Nanobody replacements against a DUF1801 domain-containing protein

The target is a DUF1801 domain-containing protein from Burkholderiales: MPATYAAIKRAVIDVVDDFASKDDVVDNYKPSGGKLYDAKTKLITLYINDPVLAMMPIRFNKALRKVAGSGWKNVGSLDLMKKKTIGDLIKLACSAAKVTVSAGEPT

The starting nanobody, numbered sequentially along its chain, is: DVQLVESGGGLVQAGGSLRLSCAASGFTIGLHIMYWGRQAPGKGREWVSGISGRGGITAYASSVKGRFTISRDNAKNTLYLQMNNLKPEDTALYYCVKKGNRKKDRDRPGRGGDYWGQGTQVTVSS

This is the structural model for those sequences.
């Protein structure tokens, strides 16, 4: 099944929300509608900085592989640590999935 | 109230070892991403090593990888940093840090941010 920008965006946002909401082991927060975050959201405002990004690859690759399929190229800590916004992560994920981002698809 | 108390710092010769401890109270560290940061004289704060809530995922700054080992004992509510082959450039005030939580910050602004302890001094002589 070919990957889509929408599926990749959703998967990235879900991973980000998991790492932003780590303080809730019993009841993992599930954002309503998924519109709470957008491509311009700065990762630091979600307390996602370099040490957190450096720990993200296993969860990031696992989640994105599910939606991107066999074409997914794993990313490493160095790919993730320099990212500042959710859009930066979406762009990285689209590149790793070989998905072209169209005009009007925010990154 | 959240409290992080670092200990185990001291003066050590280059090549030596130290083990830092961080005793946490007011929260359960097993539910949180934790990390060590440090601040050398005249420099900004930098991260050193991080560990996931369950302890299965660790990360290290390139300057300490292979020499430092982060660990946690969730039953003792304590975070550790084993520092081997210490170098003069490791001289710094070392902080235990609790990662901020966006969910808590939403309801109580300023209370969900990264929480830094008071620090423990590590001095490495040549």
């Amino acid at each position: 099944m070919p990957a889509t920008y929408a599926a990749i965006k959703r998967a990235v946002i879900d991973v980000v929300d998991d790492f932003a909401s780590k303080d809730d082991v019993v009841d993992n927060y599930k954002p309503s509608g998924g519109k709470l975050y957008d491509a311009k959201t700065k990762l630091i405002t979600l307390y996602i900085n370099d040490p957190v990004l450096a720990m993200m690859p296993i969860r990031f690759n696992k989640a994105l592989r599910k939606v991107a399929g066999s074409g997914w190229k794993n990313v490493g800590s160095l790919d993730l640590m320099k990212k500042k916004t959710i859009g930066d992560l979406i762009k990285l994920a689209c590149s790793a999935a070989k998905v072209t981002v169209s005009a009007g698809e925010p990154t | 109230d959240v409290q992080l108390v670092e200990s185990g710092g001291g003066l050590v010769q280059a090549g030596g070892s130290l083990r830092l401890s961080c005793a946490a109270s007011g929260f359960t560290i097993g539910l949180h991403i934790m990390y060590w940061g440090r601040q050398a004289p005249g420099k900004g704060r930098e991260w050193v090593s991080g560990i996931s809530g369950r302890g299965g995922i660790t990360a290290y700054a390139s300057s300490v990888k292979g020499r430092f080992t982060i660990s946690r004992d969730n039953a003792k509510n304590t975070l550790y940093l084993q520092m081997n082959n210490l170098k003069p450039e490791d001289t710094a005030l070392y902080y235990c840090v609790k990662k901020g939580n966006r969910k808590k910050d939403r309801d109580r602004p300023g209370r969900g941010g990264d929480y830094w302890g008071q620090g423990t001094q590590v001095t490495v002589s040549s």

All structures and binding outcomes here are computer predictions, not assay measurements.

The first mutant combines I51M in CDR2 with G100D and R106K in CDR3. I51 grazes target M55, G100 grazes target Y47, and R106 has no stable partner. Introduced into the starting design, the three produce a large loss in predicted binding. The mutant has no reliable pose. An aspartate might be unwelcome near acidic target D24, but no single replacement can be blamed.

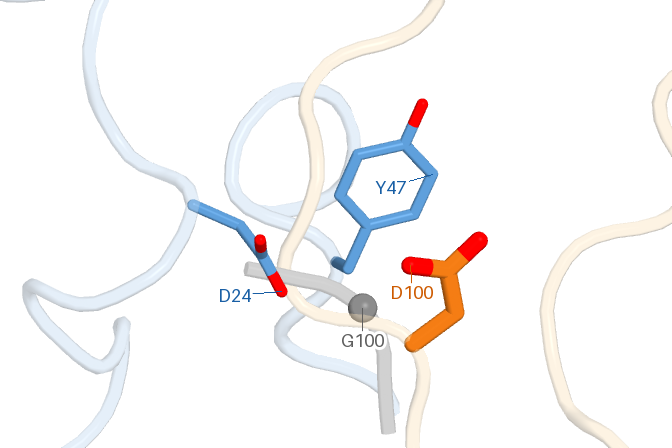
G100D near target D24 and Y47, with the old side chain gray, the new one orange and target residues blue. These views use one predicted model apiece and draw its polar contacts as dashes; some don't hold up in repeat predictions, and the text doesn't count them.

Next is R102G in CDR3, where the arginine packs against target A20 and L46 and forms a backbone-to-backbone hydrogen bond with A20. What happens to predicted binding is that it drops steeply. No dependable pose remains. Glycine could keep the backbone bond, so the likelier trouble in this setting is lost packing or a floppier loop.

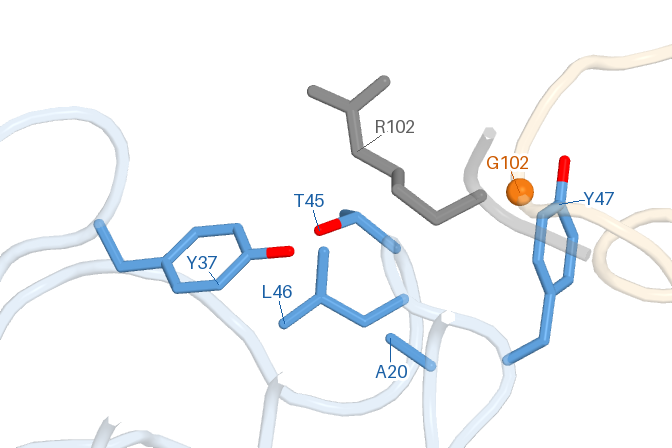
R102G overlaid on the starting pose, with target A20, Y37, T45, L46 and Y47.

G50L changes a CDR2 glycine that just brushes target M55. The short version: likely much worse binding. The model cannot place this mutant convincingly. Leucine suits a methionine neighbor chemically, so I suspect there is too little room against the target helix.

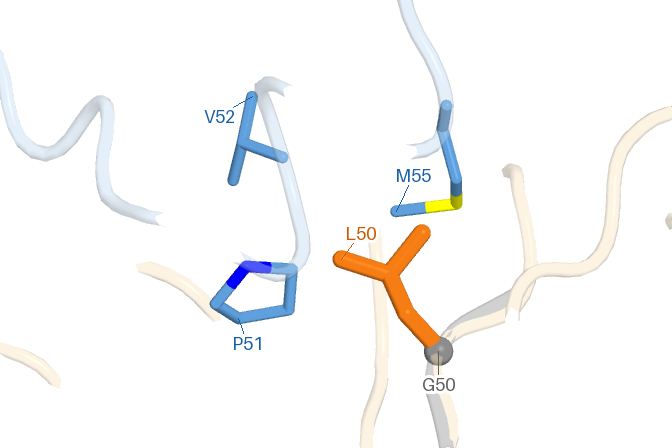
G50L overlaid on the starting pose, with target P51, V52 and M55.

Y35W comes paired with T58V. In CDR1, Y35 hydrogen-bonds to target N49 and rests on target P51, while T58 in CDR2 skims target M55. Given both replacements, the mutant is expected to fall far short of the starting design. Its pose is uncertain. Tryptophan is bulkier and lacks the tyrosine hydroxyl, which could spoil the fit, though T58V may contribute.

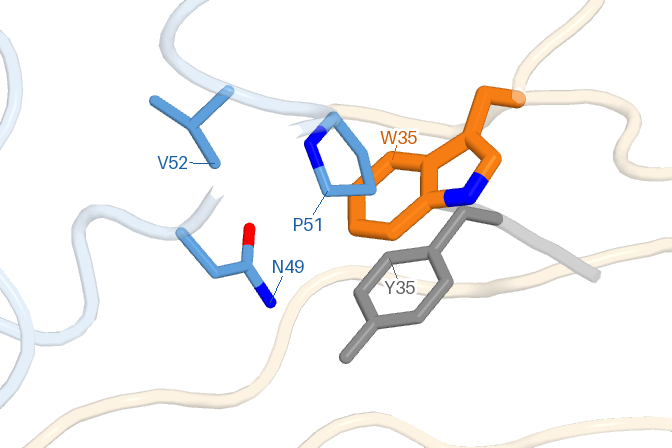
Y35W with target N49, P51 and V52.

Another mutant carries I33Q, R102L and R106Y. I33 in CDR1 packs against target F19, K22 and M55, R102 sits against target A20 and L46, and R106 makes no lasting contact. Were the binder to take on all three, the predicted result would be a severe loss of binding. No credible pose emerges. A polar amide on a largely hydrophobic patch is one plausible cause, entangled with the other two changes.

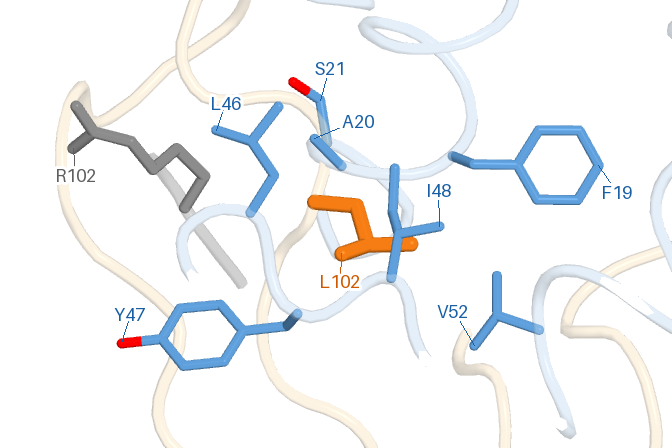
R102L overlaid on the starting pose, with target F19, A20, S21, L46, Y47, I48 and V52.

I51F enlarges the CDR2 isoleucine at the edge of target M55. Following this replacement, the binder is predicted to bind more weakly. The ring still only grazes M55, while binder K99 loses its hydrogen bond to the target F19 backbone, and binder N101 and K104 lose their hydrogen bond and salt bridge to target D23. The added bulk may disturb the nanobody's own packing and so move CDR3.

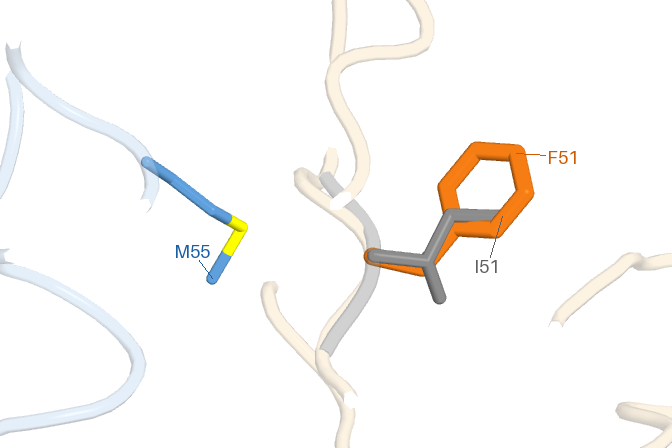
I51F with target M55.

Y35A trims the tyrosine that meets target N49 and P51. Introduced alone into the starting design, it produces a large loss in computed binding. There is no trustworthy pose. Alanine offers neither a ring to lay on the proline nor a hydroxyl for the asparagine, so one or both probably help anchor the complex.

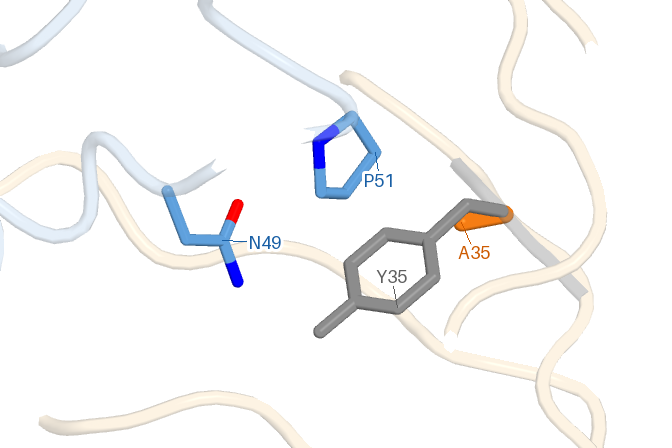
Y35A overlaid on the starting pose, with target N49 and P51.

K99Y and N101L both fall in CDR3. K99 hydrogen-bonds to the target F19 backbone and packs against target Y47 and V52, and N101 hydrogen-bonds to target D23. With this pair, modelled binding goes down sharply. The docking is unresolved. A rigid ring may not reach the backbone as lysine does, and leucine has no side-chain donor for D23; either could matter.

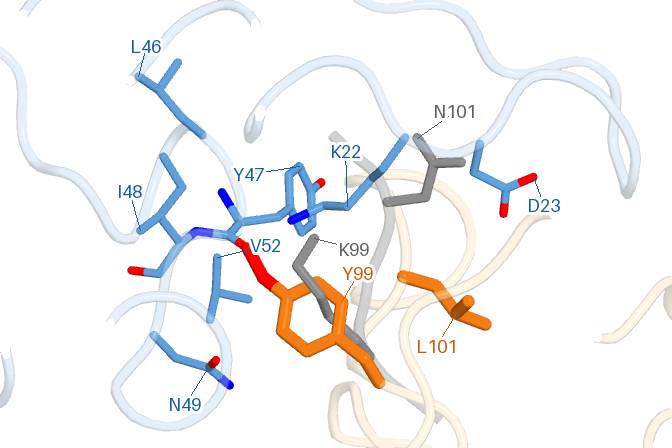
K99Y and N101L with target K22, D23, L46, Y47, I48, N49 and V52.

K99Q, G110N and G113F also sit in CDR3. K99 holds the target F19 backbone, G110 has no regular partner, and G113 brushes target Y47. The short version: likely much better binding. This mutant becomes the current lead. Q99 hydrogen-bonds to the backbones of target F19 and Y47 and packs against target S21 and Y47, whereas N110 stays free and F113 only skims Y47.

Elsewhere, binder R54 gains a backbone hydrogen bond to target R59, binder I57 packs on that arginine, and binder G100 gains a backbone hydrogen bond to target S21. Binder R102 leaves target A20, and binder K104 loses its salt bridge to target D23. Glutamine's amide can both donate and accept hydrogen bonds, making it an attractive explanation, but it is never tested alone.

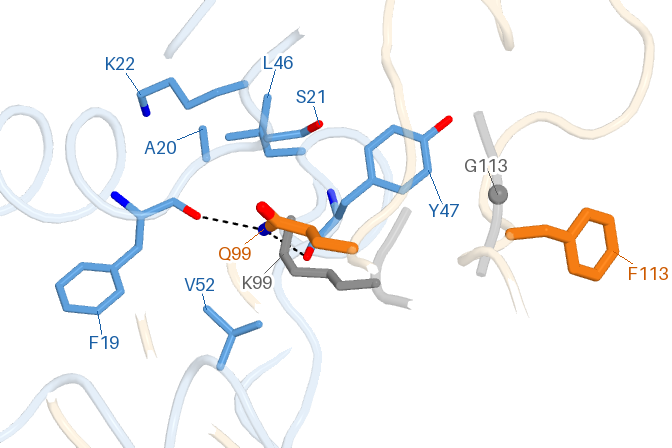
K99Q and G113F with target F19, A20, S21, K22, L46, Y47 and V52.

R102G is now tried in this background, where the arginine hydrogen-bonds to the target S21 backbone and leans on target Y47. Given the replacement, the mutant is expected to surpass the current lead. It is carried forward, although G102 has no steady contact and binder D105 loses its hydrogen bond to target Y47. The contacts do not explain the gain. Since the same replacement badly hurts the starting design, the rearranged loop has perhaps stopped depending on this arginine.

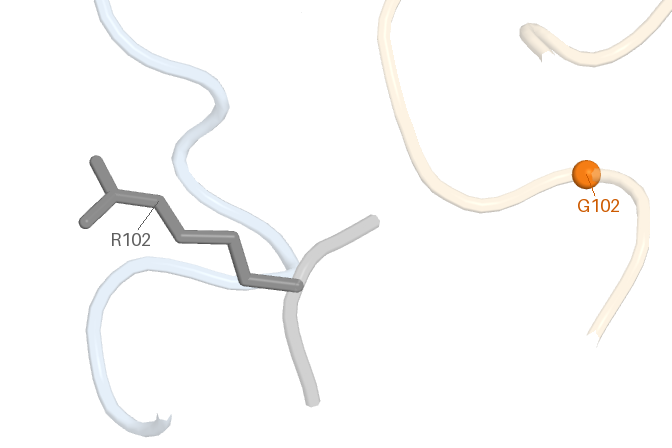
R102G with the two binders superimposed and no target residue near enough to draw.

The next combination is G50E, G112R and F113Y. G50 lightly touches target M55, G112 does the same to target I44 and Y47, and F113 skims Y47. Were the current lead to take these on, the result would be a major loss of predicted binding. No pose is well supported. Crowding at position 50 would agree with G50L, though the two CDR3 changes could also be responsible.

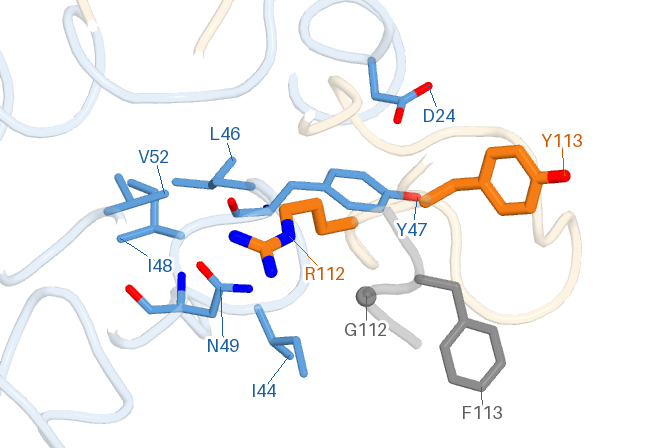
G112R and F113Y overlaid on the current lead's pose, with target D24, I44, L46, Y47, I48, N49 and V52.

S52D replaces a CDR2 serine in glancing contact with target F19, M55 and R59. Following this change, the binder is predicted to bind about as strongly as before. D52 forms a salt bridge with target R59, but the cost of stripping water from the charges may cancel the benefit. The current lead keeps its serine.

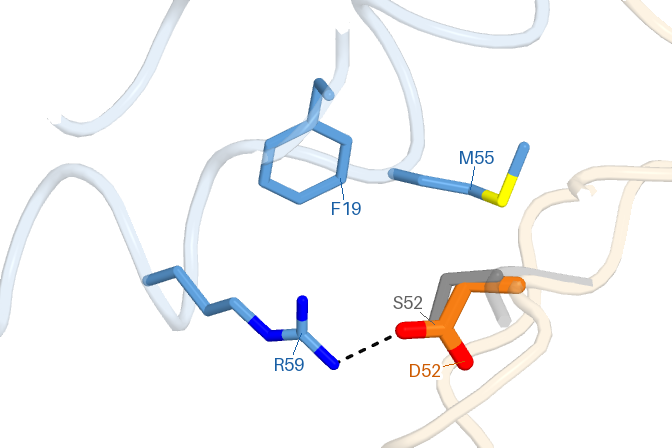
S52D with target F19, M55 and R59.

G100I adds a branched side chain where glycine lies lightly against target S21, D23 and Y47. Introduced into the current lead, it produces a large loss in predicted binding. The model finds no firm placement. As with the earlier mutant containing G100D, the loop may need glycine's small size or unusual backbone angles.

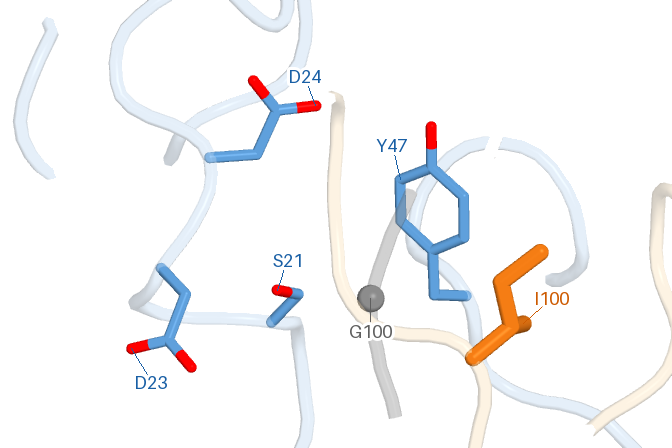
G100I with target S21, D23, D24 and Y47.

P109W changes a CDR3 proline with no consistent target contact. What happens to computed binding is that it falls a long way. W109 finds no partner either, and the pose shifts. Binder W47, Q99 and F113 gain packing on target M55, V52 and I44, respectively, but binder Y35 loses its hydrogen bond to target N49, and binder R54 moves away from target D18 and R59. The proline probably helps shape the loop.

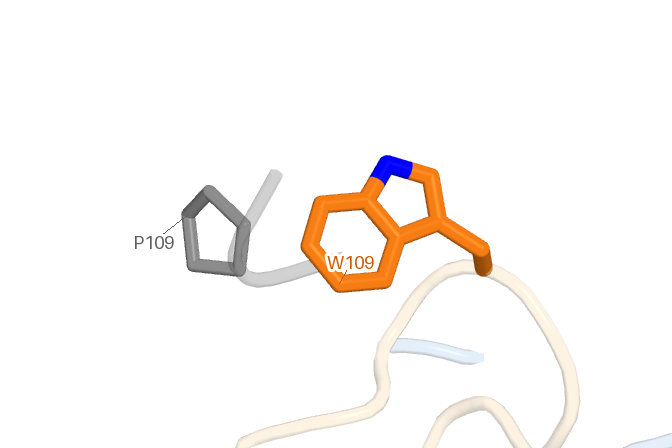
P109W with the two binders superimposed and no target residue near enough to draw.

R54G is paired with N101L. Binder R54 in CDR2 forms a salt bridge with target D18, and both packs against and makes a backbone hydrogen bond to target R59, despite their like charges. N101 now hydrogen-bonds to and packs against target Y47. The short version: likely worse binding. G54 has no stable contact, and L101 keeps only the packing. Lost polar contacts could be the reason, but the two effects cannot be separated.

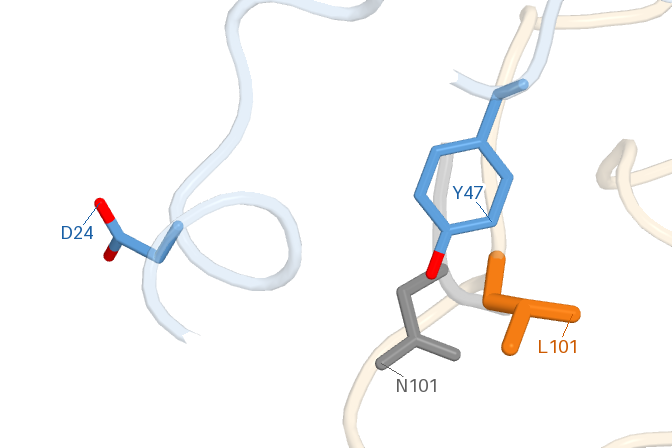
N101L with target D24 and Y47.

G53P and N101R change a CDR2 glycine with no steady contact and the asparagine bonded to target Y47. Given this pair, the mutant is expected to outdo the current lead. Both are kept. P53 remains without a partner, and R101 only grazes target D23, D24, V25 and Y47. Binder R54 loses its salt bridge to target D18, but also its close like-charge approach to target R59. Proline may stiffen CDR2 and arginine may complement the acidic loop, though neither is isolated.

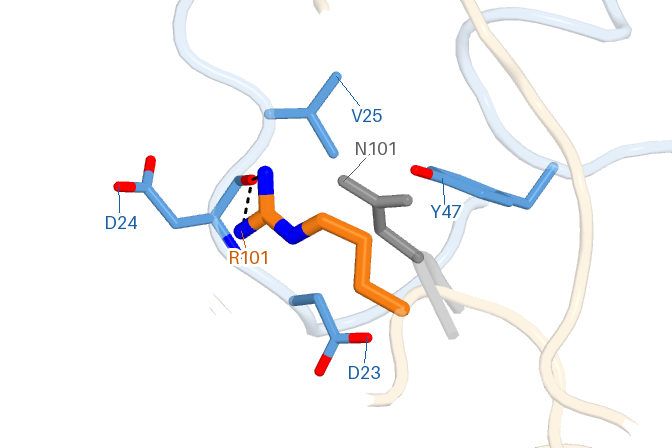
N101R with target D23, D24, V25 and Y47.

A59F comes with R111N and G112V. Binder A59 in CDR2 packs against target A54 and M55. In CDR3, R111 has no lasting contact and G112 brushes target I44 and Y47. Were the binder to adopt all three, the modelled result would be a heavy loss of binding. It docks differently, with F59 on target F19 and M55, N111 making a backbone hydrogen bond to target N49, and V112 on target P51. Larger side chains at 59 and 112 may force a poorer fit despite these new contacts.

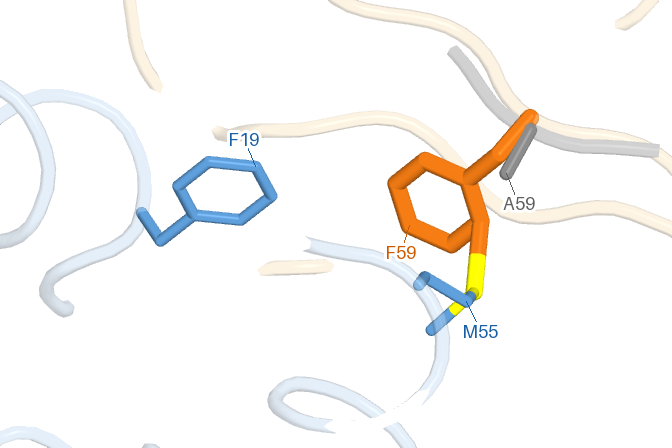
A59F with the two binders superimposed, showing target F19 and M55.

G100I is tried again, now beside R101, with the glycine still grazing target S21, D23 and Y47. Following this replacement, the binder is predicted to bind far more weakly. Again no reliable pose appears, which strengthens the inference that this spot has little tolerance for bulk.

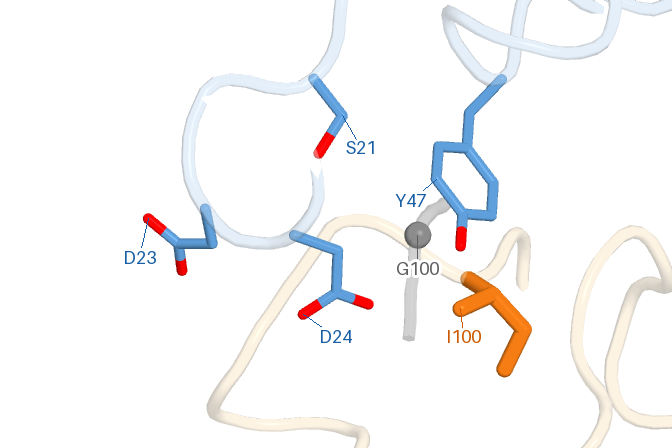
G100I beside target S21, D23, D24 and Y47.

The best design overall carries G53P, K99Q, N101R, R102G, G110N and G113F, and is predicted to bind far better than the start: DVQLVESGGGLVQAGGSLRLSCAASGFTIGLHIMYWGRQAPGKGREWVSGISPRGGITAYASSVKGRFTISRDNAKNTLYLQMNNLKPEDTALYYCVKQGRGKKDRDRPNRGFDYWGQGTQVTVSS

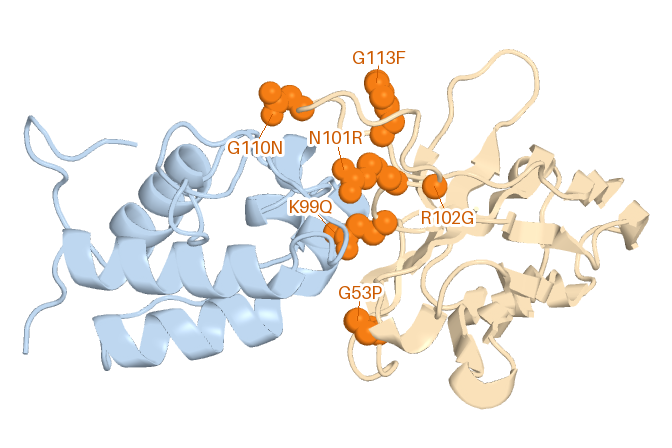
The whole final complex, with the target pale blue, the binder pale orange and side chains that differ from the start as orange spheres.

The predictions favor a binder that covers the target's hydrophobic helical surface with closely fitting side chains. In the confidently modelled final complex, binder I33 packs on target F19, V52 and M55, and framework W47 on target D50, P51 and A54. Binder I57 lies against target M55 and R59, and the small binder A59 against target A54 and M55. Tyrosine is favored at binder position 35, with its ring on target P51 and a hydrogen bond to target N49.

Toward the target's loops, the predictions favor polar groups. Binder Q99 bridges the backbones of target F19 and Y47, binder K98 forms a salt bridge with target D23, and binder N110 and D114 hydrogen-bond to target D27 and N49, respectively. Arginine at 101 and proline at 53 are favored as a pair, and glycine at 102 only once the Q99, N110 and F113 set is in place.

The predictions argue against adding bulk at binder G50, I51 or G100, trimming Y35, or swapping P109 for tryptophan. They also give no reason to chase contacts for their own sake, since a new salt bridge to target R59 leaves computed binding about level.